Reading a helical minibinder on an ABC transporter domain

The most distinctive feature of this target surface is a tyrosine on an exposed helix, with a second tyrosine right beside it. Its ring offers a broad, mostly greasy face, and its hydroxyl offers a chance to hydrogen-bond. The target is an ABC transporter domain-containing protein from Enterococcus, a member of the family whose domains use ATP to drive transport. The binder is a small protein built from helices.

Target sequence: MMEAIRFEQASYTKETLVLEQVSATFDRGKSYLIFSDARLELGLLTAVMTGLEPLSSGKLFYYGQEYTKHVHTTLHTAEIGAVFQKYNYIPALSAEENLYYYLQINKQPMKKAACRKYLASFGINGDSLKRPLQQLDLLIQKKYCLAKALVLSPKLLILDRLLSTLDFHSQEQIMIYLNKLANEEKTCVILLESEQFLGRYTDEVWGLNRGKLSFIKCI
Starting binder sequence: MRYDLLFYAYQLRELEKMLKIFYRNYSEKAKKDKEKREELKKLLAKALKALEEQFDELKDEARSDGDFDPKKADKLIDDIDDVFNEMKKISKQ

Computed backbone of the complex, before any changes:
């Protein structure tokens, strides 16, 4: 099993204690739930795991390579797919427009027809392709966020409370897809959620509490 | 909050890059219409100035601890959304 992301004696204590000397490895080919009832901790851990916020001490590795302490305000977008709580897309633009321009800023442009075909594979088609994302229902907006996070073919996917606002049927549909993606496409999928129930759909469940990131169980 | 500030700063950088590409594409479509190109250029300049001012404020907020205003952030995002819509509108007519 190849590692996707690894902490080595990692601490993060700036705004609040999130990690205290944590060593943990998350592998490609598995889906993970990281559970915490502290929403601030989940958001800060997301920022640390995506490289938007540096550790206070210790080391972070992506695919076996140490992430250096240079201040980075951009993601390693071909290496890490992410969905954040906010600011994932331009609300006034359609899914097609958002994806088309996102690909251009990441130096992997696609023709609009290819963008439409890709979005259709996430159930975003017909009228939904032309309307501003902010006018579409929440499930379609979440499917767009996931499509964007995956379009550059990353093998590490970090999802900050992607599912918490969706109904159970939608949550189950997406979780089944994500677990299949992890196992079949050898992607490391990490969901950060405040509902432990969602762990029934992941390979492993981990807890984040008072600076500890600890394994709880596997399925 | 520092959490919101980090993701907001990330979005602003993406918006800036997308805005420049959006302008380039619509300016090319309007290459035979000088009045449209001038109008697109003015919209871009106004949006870039607003983004630059916000980046300057983010540097100051990082130094001064906890002055991030989410209403101000949402307003700027809305203003940039309006610029995207106006560029689309200009390019069609």
């Amino acid at each position: 099993m190849m590692e996707a992301i690894r902490f080595e004696q990692a601490s993060y204590t700036k705004e609040t204690l999130v990690l205290e000397q944590v060593s943990a490895t998350f592998d490609r080919g598995k889906s993970y739930l990281i559970f915490s009832d502290a929403r601030l901790e989940l958001g800060l851990l997301t920022a640390v795991m995506t490289g938007l916020e540096p550790l206070s001490s210790g080391k972070l590795f992506y695919y076996g390579q140490e992430y250096t302490k240079h201040v980075h305000t951009t993601l390693h977008t071909a290496e890490i797919g992410a969905v954040f709580q906010k600011y994932n897309y331009i609300p006034a633009l359609s899914a097609e427009e958002n994806l088309y321009y996102y690909l251009q800023i990441n130096k992997q442009p696609m023709k609009k027809a290819a963008c439409r075909k890709y979005l259709a594979s996430f159930g975003i088609n017909g009228d939904s392709l032309k309307r501003p994302l902010q006018q579409l229902d929440l499930l379609i907006q979440k499917k767009y966020c996931l499509a964007k996070a995956l379009v550059l073919s990353p093998k590490l996917l970090i999802l900050d409370r992607l599912l918490s606002t969706l109904d159970f049927h939608s949550q189950e549909q997406i979780m089944i897809y994500l677990n299949k993606l992890a196992n079949e496409e050898k992607t490391c999928v990490i969901l950060l959620e405040s509902e432990q129930f969602l762990g029934r759909y992941t390979d492993e469940v981990w807890g984040l509490n008072r600076g500890k990131l600890s394994f709880i169980k596997c399925i | 909050m520092r959490y919101d500030l980090l993701f907001y700063a990330y979005q602003l950088r993406e918006l800036e890059k997308m805005l420049k590409i959006f302008y380039r594409n619509y300016s090319e479509k309007a290459k035979k219409d000088k009045e449209k190109r001038e109008e697109l250029k003015k919209l871009l300049a106004k949006a870039l100035k607003a983004l630059e001012e916000q980046f300057d404020e983010l540097k100051d907020e990082a130094r001064s601890d906890g002055d991030f205003d989410p209403k101000k952030a949402d307003k700027l995002i809305d203003d940039i959304d309006d610029v995207f819509n106006e560029m689309k509108k200009i390019s069609k007519q």

The tyrosine is the target's Tyr101, and its neighbour is Tyr102. Near them on target helices lie Glu97, Asn98, Gln104 and Ile105. Target loops supply Leu52, Glu53, Phe84, Tyr87, Ile90, Pro91 and Ala92. The binder's helix 1 runs across much of this surface: its Phe7 meets the target's Phe84, its Met18 sits among Ile90, Tyr101, Tyr102 and Ile105, and its Glu14 forms a salt bridge with the target's Lys148. The binder's helix 3 adds contacts around Ala92 and Glu97.

No one has measured binding here; every pose and every effect described below is computed by a model that predicts structure. Each variant is compared with the working design, which changes only when a variant is carried forward.

1. What happens when two neighbours on helix 1 change together, F22L and N25Y? In the working design, the binder's Phe22 packs against the target's Tyr101, while Asn25 only grazes Tyr100, Tyr101 and Gln104. Prediction: affinity is predicted to be much lower, and the working design stays as it is. The model finds no placement it trusts, so there are no new contacts to read. Leucine lacks phenylalanine's ring and tyrosine is far bulkier than asparagine, but the pair cannot be separated.

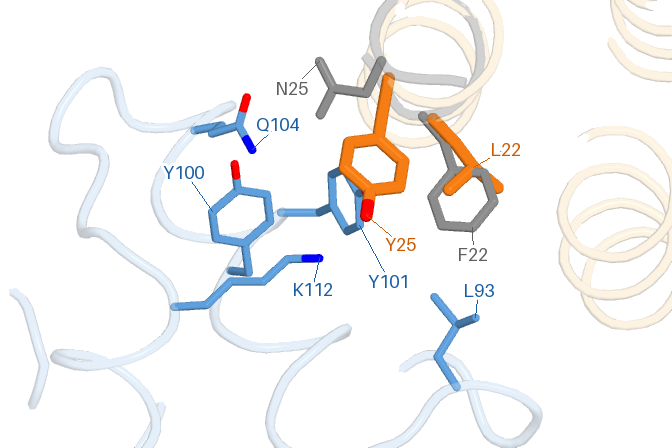
F22L and N25Y, with the old side chains in gray, the new ones in orange and target residues including Tyr100, Tyr101 and Gln104 in blue, the variant being laid onto the earlier design's pose. Each close-up shows one of several predicted models, with close polar atoms joined by dashes; the description keeps to bonds found in a majority of the models.

2. Now take I21A on helix 1 with N85E on helix 3. Ile21 packs on the target's Tyr101, Gln104 and Ile105; Asn85 lightly touches Ala92. How does the variant fare? Prediction: much higher predicted affinity, so both mutations enter the working design. Ala21 now merely brushes the residues that isoleucine covered, while Glu85 packs on Ala92. Elsewhere, the binder's Met18 reaches Asn98 and its Asn25 packs on and hydrogen-bonds to Tyr101, though Glu14 loses its packing on Ile105. A smaller residue 21 may let its neighbours settle closer, but the share owed to each mutation is unknown.

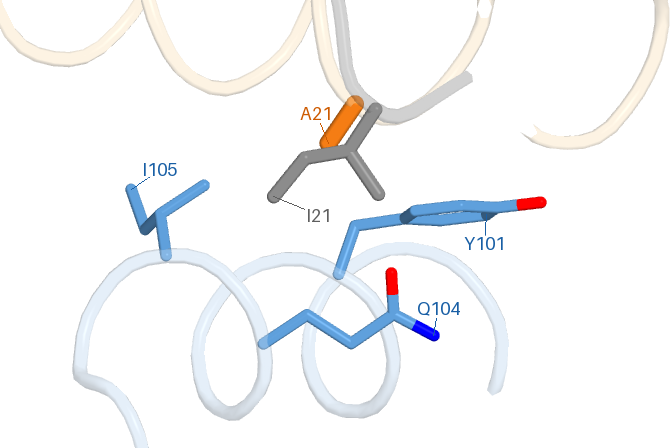
I21A beside the target's Tyr101, Gln104 and Ile105.

3. Can the same stretch of helix 1 carry longer polar side chains, A21E and N25Q? Ala21 makes only slight contact with Tyr101, Gln104 and Ile105, and Asn25 packs on and hydrogen-bonds to Tyr101. Prediction: predicted affinity is about the same, and the variant is not carried forward. Glu21 packs on all three of its target neighbours. Gln25 packs on Tyr100 and Tyr101, with hydrogen bonds to Tyr100 and Gln104 in place of the one to Tyr101. The added contacts bring no visible gain; perhaps one polar arrangement simply replaces another of similar value.

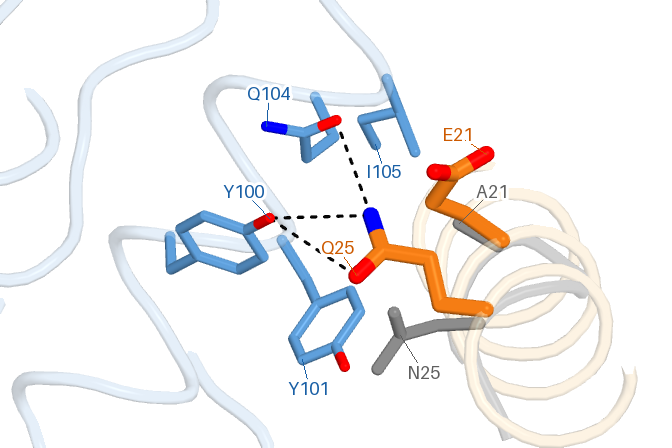
A21E and N25Q near the target's Tyr100, Tyr101, Gln104 and Ile105.

4. What does the first residue contribute? The variant is M1S, in the loop before helix 1, where Met1 just touches the target's Glu15. Prediction: predicted affinity is higher, and Ser1 joins the working design. This mutation is made alone, so the effect belongs to it. Serine still touches Glu15 only lightly and now also grazes Leu40. Such faint contacts hardly explain the gain, although a small polar residue is a reasonable neighbour for an acidic one.

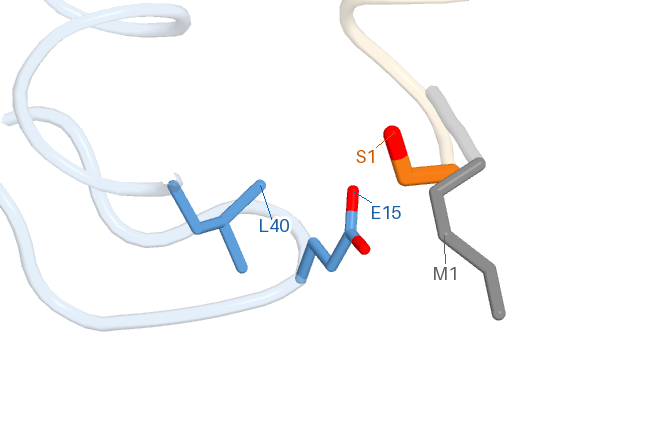
M1S near the target's Glu15 and Leu40.

5. Consider Y10V on helix 1 together with D81M on helix 3. Tyr10 packs on the target's Leu52, His76 and Phe84. Asp81 packs on Pro91 and Ala92, and its side chain hydrogen-bonds to the backbone of Ala92. Does greasier chemistry help at both places? Prediction: the variant has lower predicted affinity and is set aside. Val10 keeps only Leu52, while Met81 turns to Tyr87, Ile90 and Pro91 without the hydrogen bond. Contacts from Leu15 to Ile90, Met18 to Asn98 and Glu85 to Ala92 also go. Valine is smaller and has no ring, a likely handicap, but methionine's part cannot be split off.

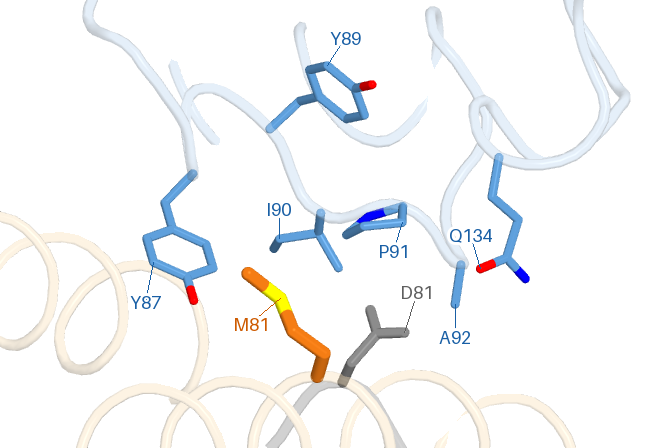
D81M, with the target's Tyr87, Ile90, Pro91, Ala92 and Gln134 among the residues drawn.

6. Next, two aromatic residues go onto helix 1: R2Y and A21F. Arg2 forms a salt bridge with the target's Glu53, packs on Lys14, Glu15 and Glu53, and uses its backbone to hydrogen-bond to Glu15, though it also sits near the like charge of Lys14. Ala21 makes light contact with Tyr101, Gln104 and Ile105. Is the trade a good one? Prediction: no, predicted affinity is much lower and the working design is kept. The binder shifts on the target. Tyr2 scarcely reaches Glu53, Phe21 packs on Lys107, and Met18 and Asn25 lose contacts with Tyr101. Tyrosine cannot replace arginine's charge, and phenylalanine is much larger than alanine; either could contribute.

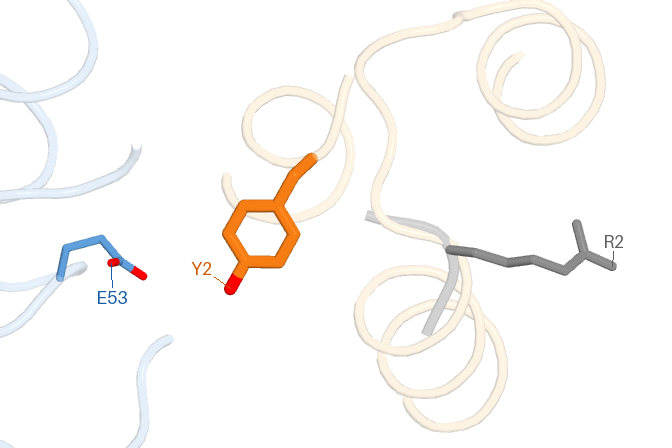
R2Y near the target's Glu53, with the old binder laid onto the new pose.

7. What if two charged side chains on helix 1 are cut back, E14G and K29S? Glu14 packs on the target's Tyr102 and forms a salt bridge with Lys148. Lys29 lies near the target's Lys112, a like charge. Prediction: a large drop in predicted affinity, so neither mutation is kept. The binder adopts a different pose, in which neither Gly14 nor Ser29 holds a steady contact with the target. Glycine has no side chain to pair with Lys148, which probably matters, though the double change leaves this unproven.

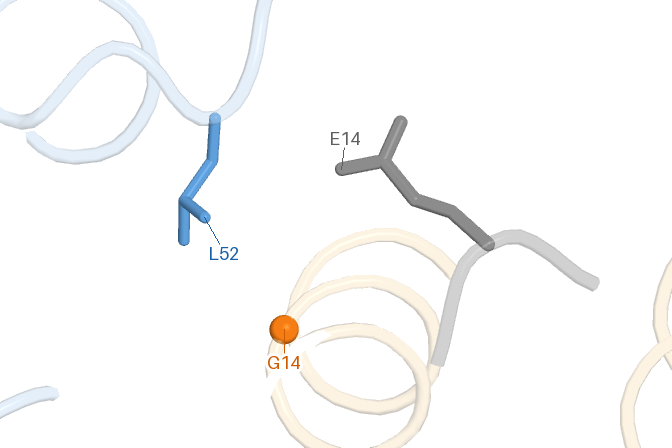
E14G, with the target's Leu52 drawn and the old binder laid onto the new pose.

8. Suppose Y10K and M18G come together on helix 1. Tyr10 packs on the target's Leu52, His76 and Phe84, and Met18 nestles among Ile90, Asn98, Tyr101, Tyr102 and Ile105. What follows? Prediction: predicted affinity falls a long way, and the variant is dropped. Lys10 retains Leu52 and Phe84, but Gly18 only grazes Ile105. The pose shifts: Arg2 and Tyr3 gain contacts with Glu15, while Glu14 no longer packs on Tyr102. Glycine leaves the greasy surroundings of residue 18 almost unfilled, a plausible cause alongside the loss of tyrosine's ring.

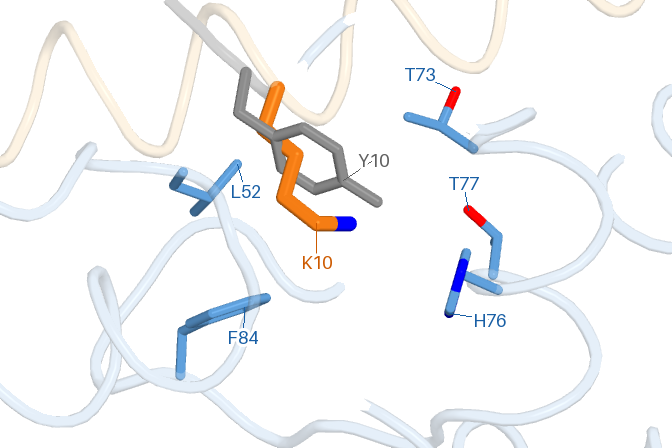
Y10K near the target's Leu52, Thr73, His76, Thr77 and Phe84.

9. Could residue 18 be long and charged instead? This variant pairs M18R with R2N. Met18 has the contacts just described, and Arg2 has its salt bridge to the target's Glu53 and its contacts around Glu15. Prediction: much lower predicted affinity again, with no change to the working design. The pose is a different one; Arg18 makes only passing contact with His76, Ile105 and Asn106, and Asn2 has no steady partner. A positive charge is probably a poor match for the largely greasy site that methionine occupies, but the loss of Arg2 may also count.

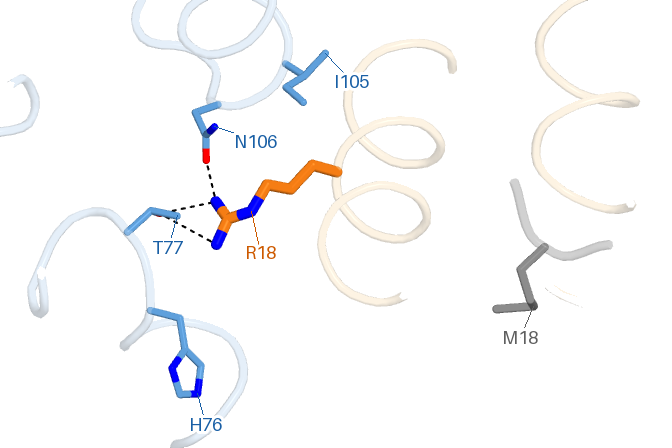
M18R near the target's His76, Thr77, Ile105 and Asn106, with the old binder laid onto the new pose.

10. How does helix 1 respond to Y10N with A21I, the second of which restores the starting residue? Tyr10 packs on the target's Leu52, His76 and Phe84; Ala21 lightly touches Tyr101, Gln104 and Ile105. Prediction: the variant's predicted affinity is much lower, and it goes no further. Asn10 keeps only Leu52. Ile21 packs on its three target neighbours and Glu14 gains Ile105, yet Met18 loses Tyr102. Asparagine is small, polar and ringless, which likely suits Leu52 and Phe84 poorly, though isoleucine may share the blame.

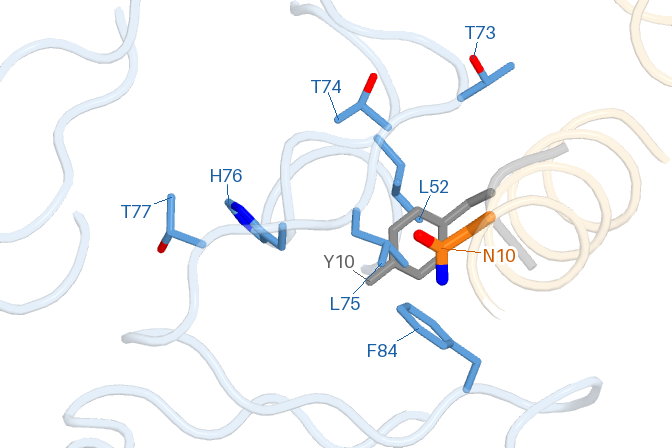
Y10N, with the target's Leu52, Thr73, Thr74, Leu75, His76 and Phe84 among the residues drawn.

11. Would arginine serve at two places on helix 1, A21R and K29R? Ala21 has its light contacts with Tyr101, Gln104 and Ile105, and Lys29 sits near the target's like-charged Lys112. Prediction: predicted affinity is lower, and the working design stands. Arg21 packs on Tyr101 and Gln104, while Arg29 remains close to Lys112 with the same charge as before. Met18 loses Asn98 and Glu85 loses Ala92. Extra packing at residue 21 evidently does not guarantee a gain; the bulk of arginine may disturb its neighbours.

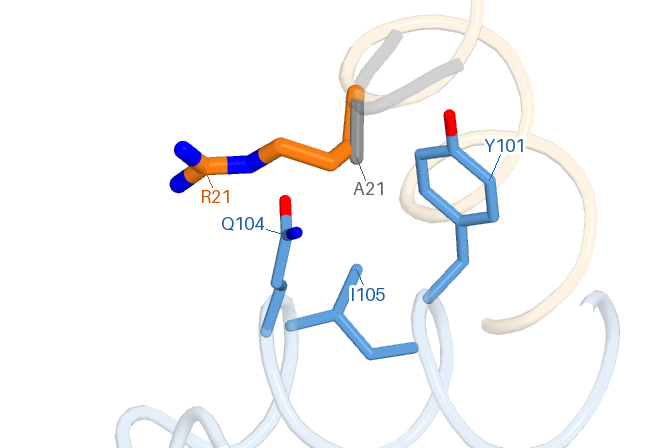
A21R beside the target's Tyr101, Gln104 and Ile105.

12. Here Q11L and E14S change one face of helix 1. Gln11 packs on the target's Tyr87; Glu14 packs on Tyr102 and pairs with Lys148. Can the design do without these polar groups? Prediction: predicted affinity is much lower, so the variant is rejected. Leu11 still packs on Tyr87, but Ser14 has no steady target contact. Tyr3 gains a hydrogen bond to the backbone of Gln85, whereas Met18 loses Tyr102 and the binder's Asp74 loses its salt bridge to Lys86 and hydrogen bond to Tyr87. Serine is short and uncharged, so the missing pairing with Lys148 is a likely factor.

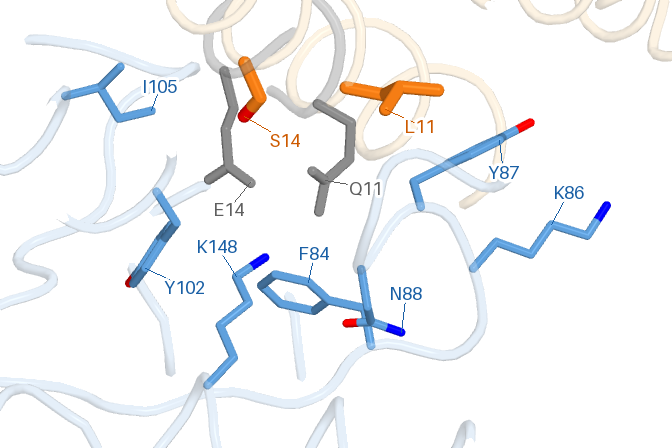
Q11L and E14S, with the target's Tyr87, Tyr102 and Lys148 among the residues drawn.

13. Histidine keeps a ring but is smaller and more polar than tyrosine. What does Y10H do, combined with K88E on helix 3? Tyr10 packs on the target's Leu52, His76 and Phe84, and Lys88 forms a salt bridge with Glu97. Prediction: affinity is again predicted to be much lower, and neither mutation is adopted. His10 holds on to Leu52 and Phe84 but not His76. Glu88 faces Glu97, negative against negative, and Met18 loses Tyr102. Swapping an attraction for a repulsion is a likely cost, though the effect of histidine remains entangled with it.

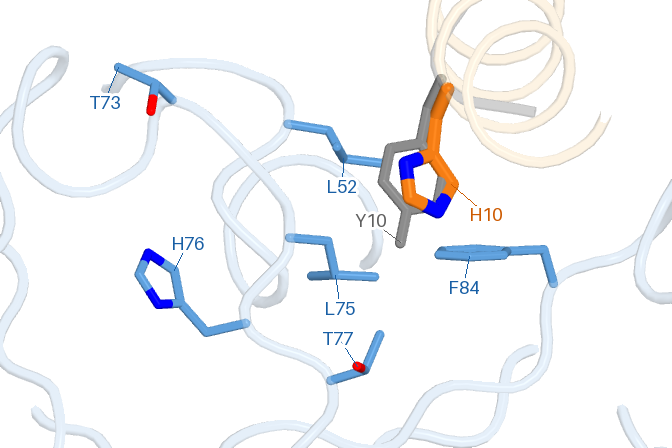
Y10H, with the target's Leu52, Thr73, Leu75, His76 and Phe84 among the residues drawn.

14. Does removing a charge on helix 3 matter? The variant joins D81N to L58V on helix 2. Asp81 packs on the target's Pro91 and Ala92 and hydrogen-bonds to the backbone of Ala92; Leu58 has no steady target contact. Prediction: there is little change in predicted affinity, and the working design is retained. Asn81 keeps every contact of aspartate and adds a hydrogen bond to Gln134, while Val58 still touches nothing on the target. The uncharged amide seems an adequate stand-in for the acid.

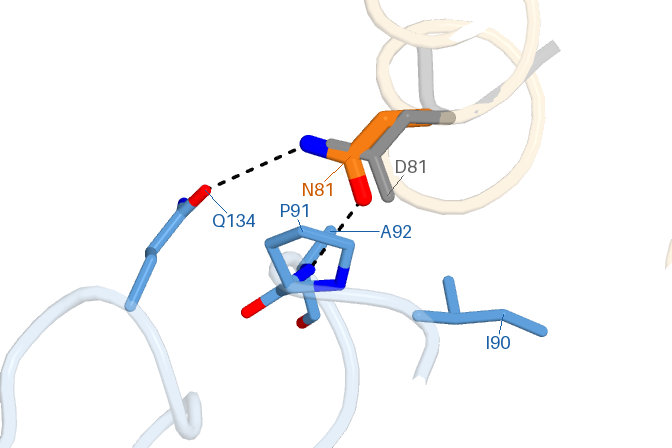
D81N near the target's Ile90, Pro91, Ala92 and Gln134.

15. Is the charge needed one turn further along helix 3? E85Q, made alone, replaces a glutamate that packs on the target's Ala92. Prediction: predicted affinity is practically unchanged, and Glu85 stays. Gln85 packs on Ala92 just as before. The two side chains are close in size, so packing here probably depends little on charge.

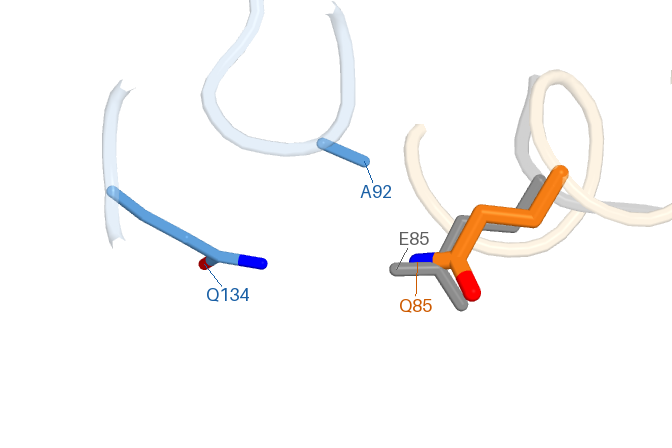
E85Q near the target's Ala92 and Gln134.

16. What does a single change near the start of helix 1 do? In Y3R, the tyrosine being replaced packs on the target's Gly43 and Leu44. Prediction: the variant has lower predicted affinity and is not carried forward. Arg3 still packs on Leu44 but leaves Gly43. With no second mutation to confuse matters, the loss belongs to this one; a charged chain is probably a weaker partner for this greasy spot than an aromatic ring.

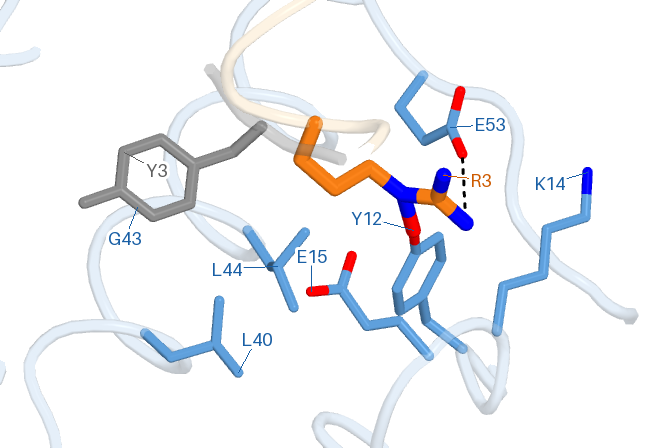
Y3R, with the target's Glu15, Leu40, Gly43 and Leu44 among the residues drawn.

17. Finally, D81N returns, this time with L6Y on helix 1. Leu6 packs on the target's Glu53, and Asp81 has its contacts with Pro91 and Ala92. What does the pair do? Prediction: predicted affinity is higher, and both mutations are carried forward. Tyr6 packs on Leu52, Glu53 and Pro54, and Asn81 again adds a hydrogen bond to Gln134. Tyr8 and Glu85 gain hydrogen bonds to Lys86 and Gln134, and Tyr10 reaches Thr74, while Arg2 gives up its salt bridge with Glu53. Tyrosine's larger, aromatic surface plausibly helps, but L6Y is never tried alone.

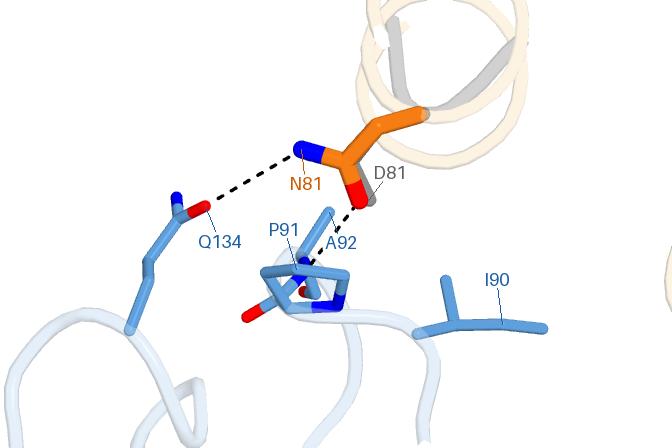
D81N near the target's Ile90, Pro91, Ala92 and Gln134.

This last variant is the best design overall, with predicted affinity much higher than that of the start. It carries M1S, L6Y, I21A, D81N and N85E.

Final binder sequence: SRYDLYFYAYQLRELEKMLKAFYRNYSEKAKKDKEKREELKKLLAKALKALEEQFDELKDEARSDGDFDPKKADKLIDDINDVFEEMKKISKQ

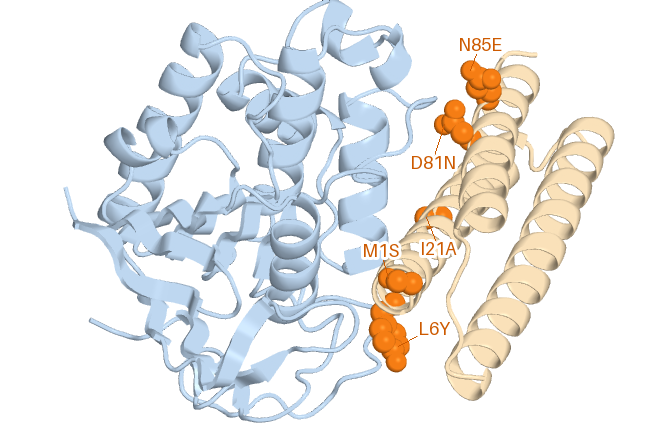
The whole final complex, with the target in pale blue, the binder in pale orange and the side chains that differ from the start as orange spheres.

What does this target want from a binder? Along helix 1, the predictions favor aromatic residues at 3, 6 and 10, facing the target's Leu40 and Leu44, then Leu52 to Pro54, then Leu52 and Phe84. The case is clearest at 3, where arginine alone does worse. At 10, every replacement for tyrosine does worse, but always beside another mutation. Methionine at 18 suits the greasy site around Ile90, Tyr101, Tyr102 and Ile105; glycine and arginine both accompany large losses. Glutamate at 14 suits Lys148, and both variants that remove it fall far, again with a second change.

Residue 21 is best kept small: alanine arrives with a large gain, glutamate is tolerated, and phenylalanine, isoleucine and arginine all appear in weaker variants. At 25, asparagine or glutamine appears acceptable beside Tyr101. Serine at 1 is favored on its own evidence.

On helix 3, a polar residue at 81 can hydrogen-bond to the backbone of Ala92, and asparagine can also reach Gln134. Glutamate and glutamine are nearly interchangeable at 85. Lysine at 88 complements Glu97, so a negative charge there is best avoided. Arg2 is less certain: variants replacing it do badly, yet the final design loses its contacts and still improves. Above all, the predictions favor matching side chains to their surroundings over simply adding contact.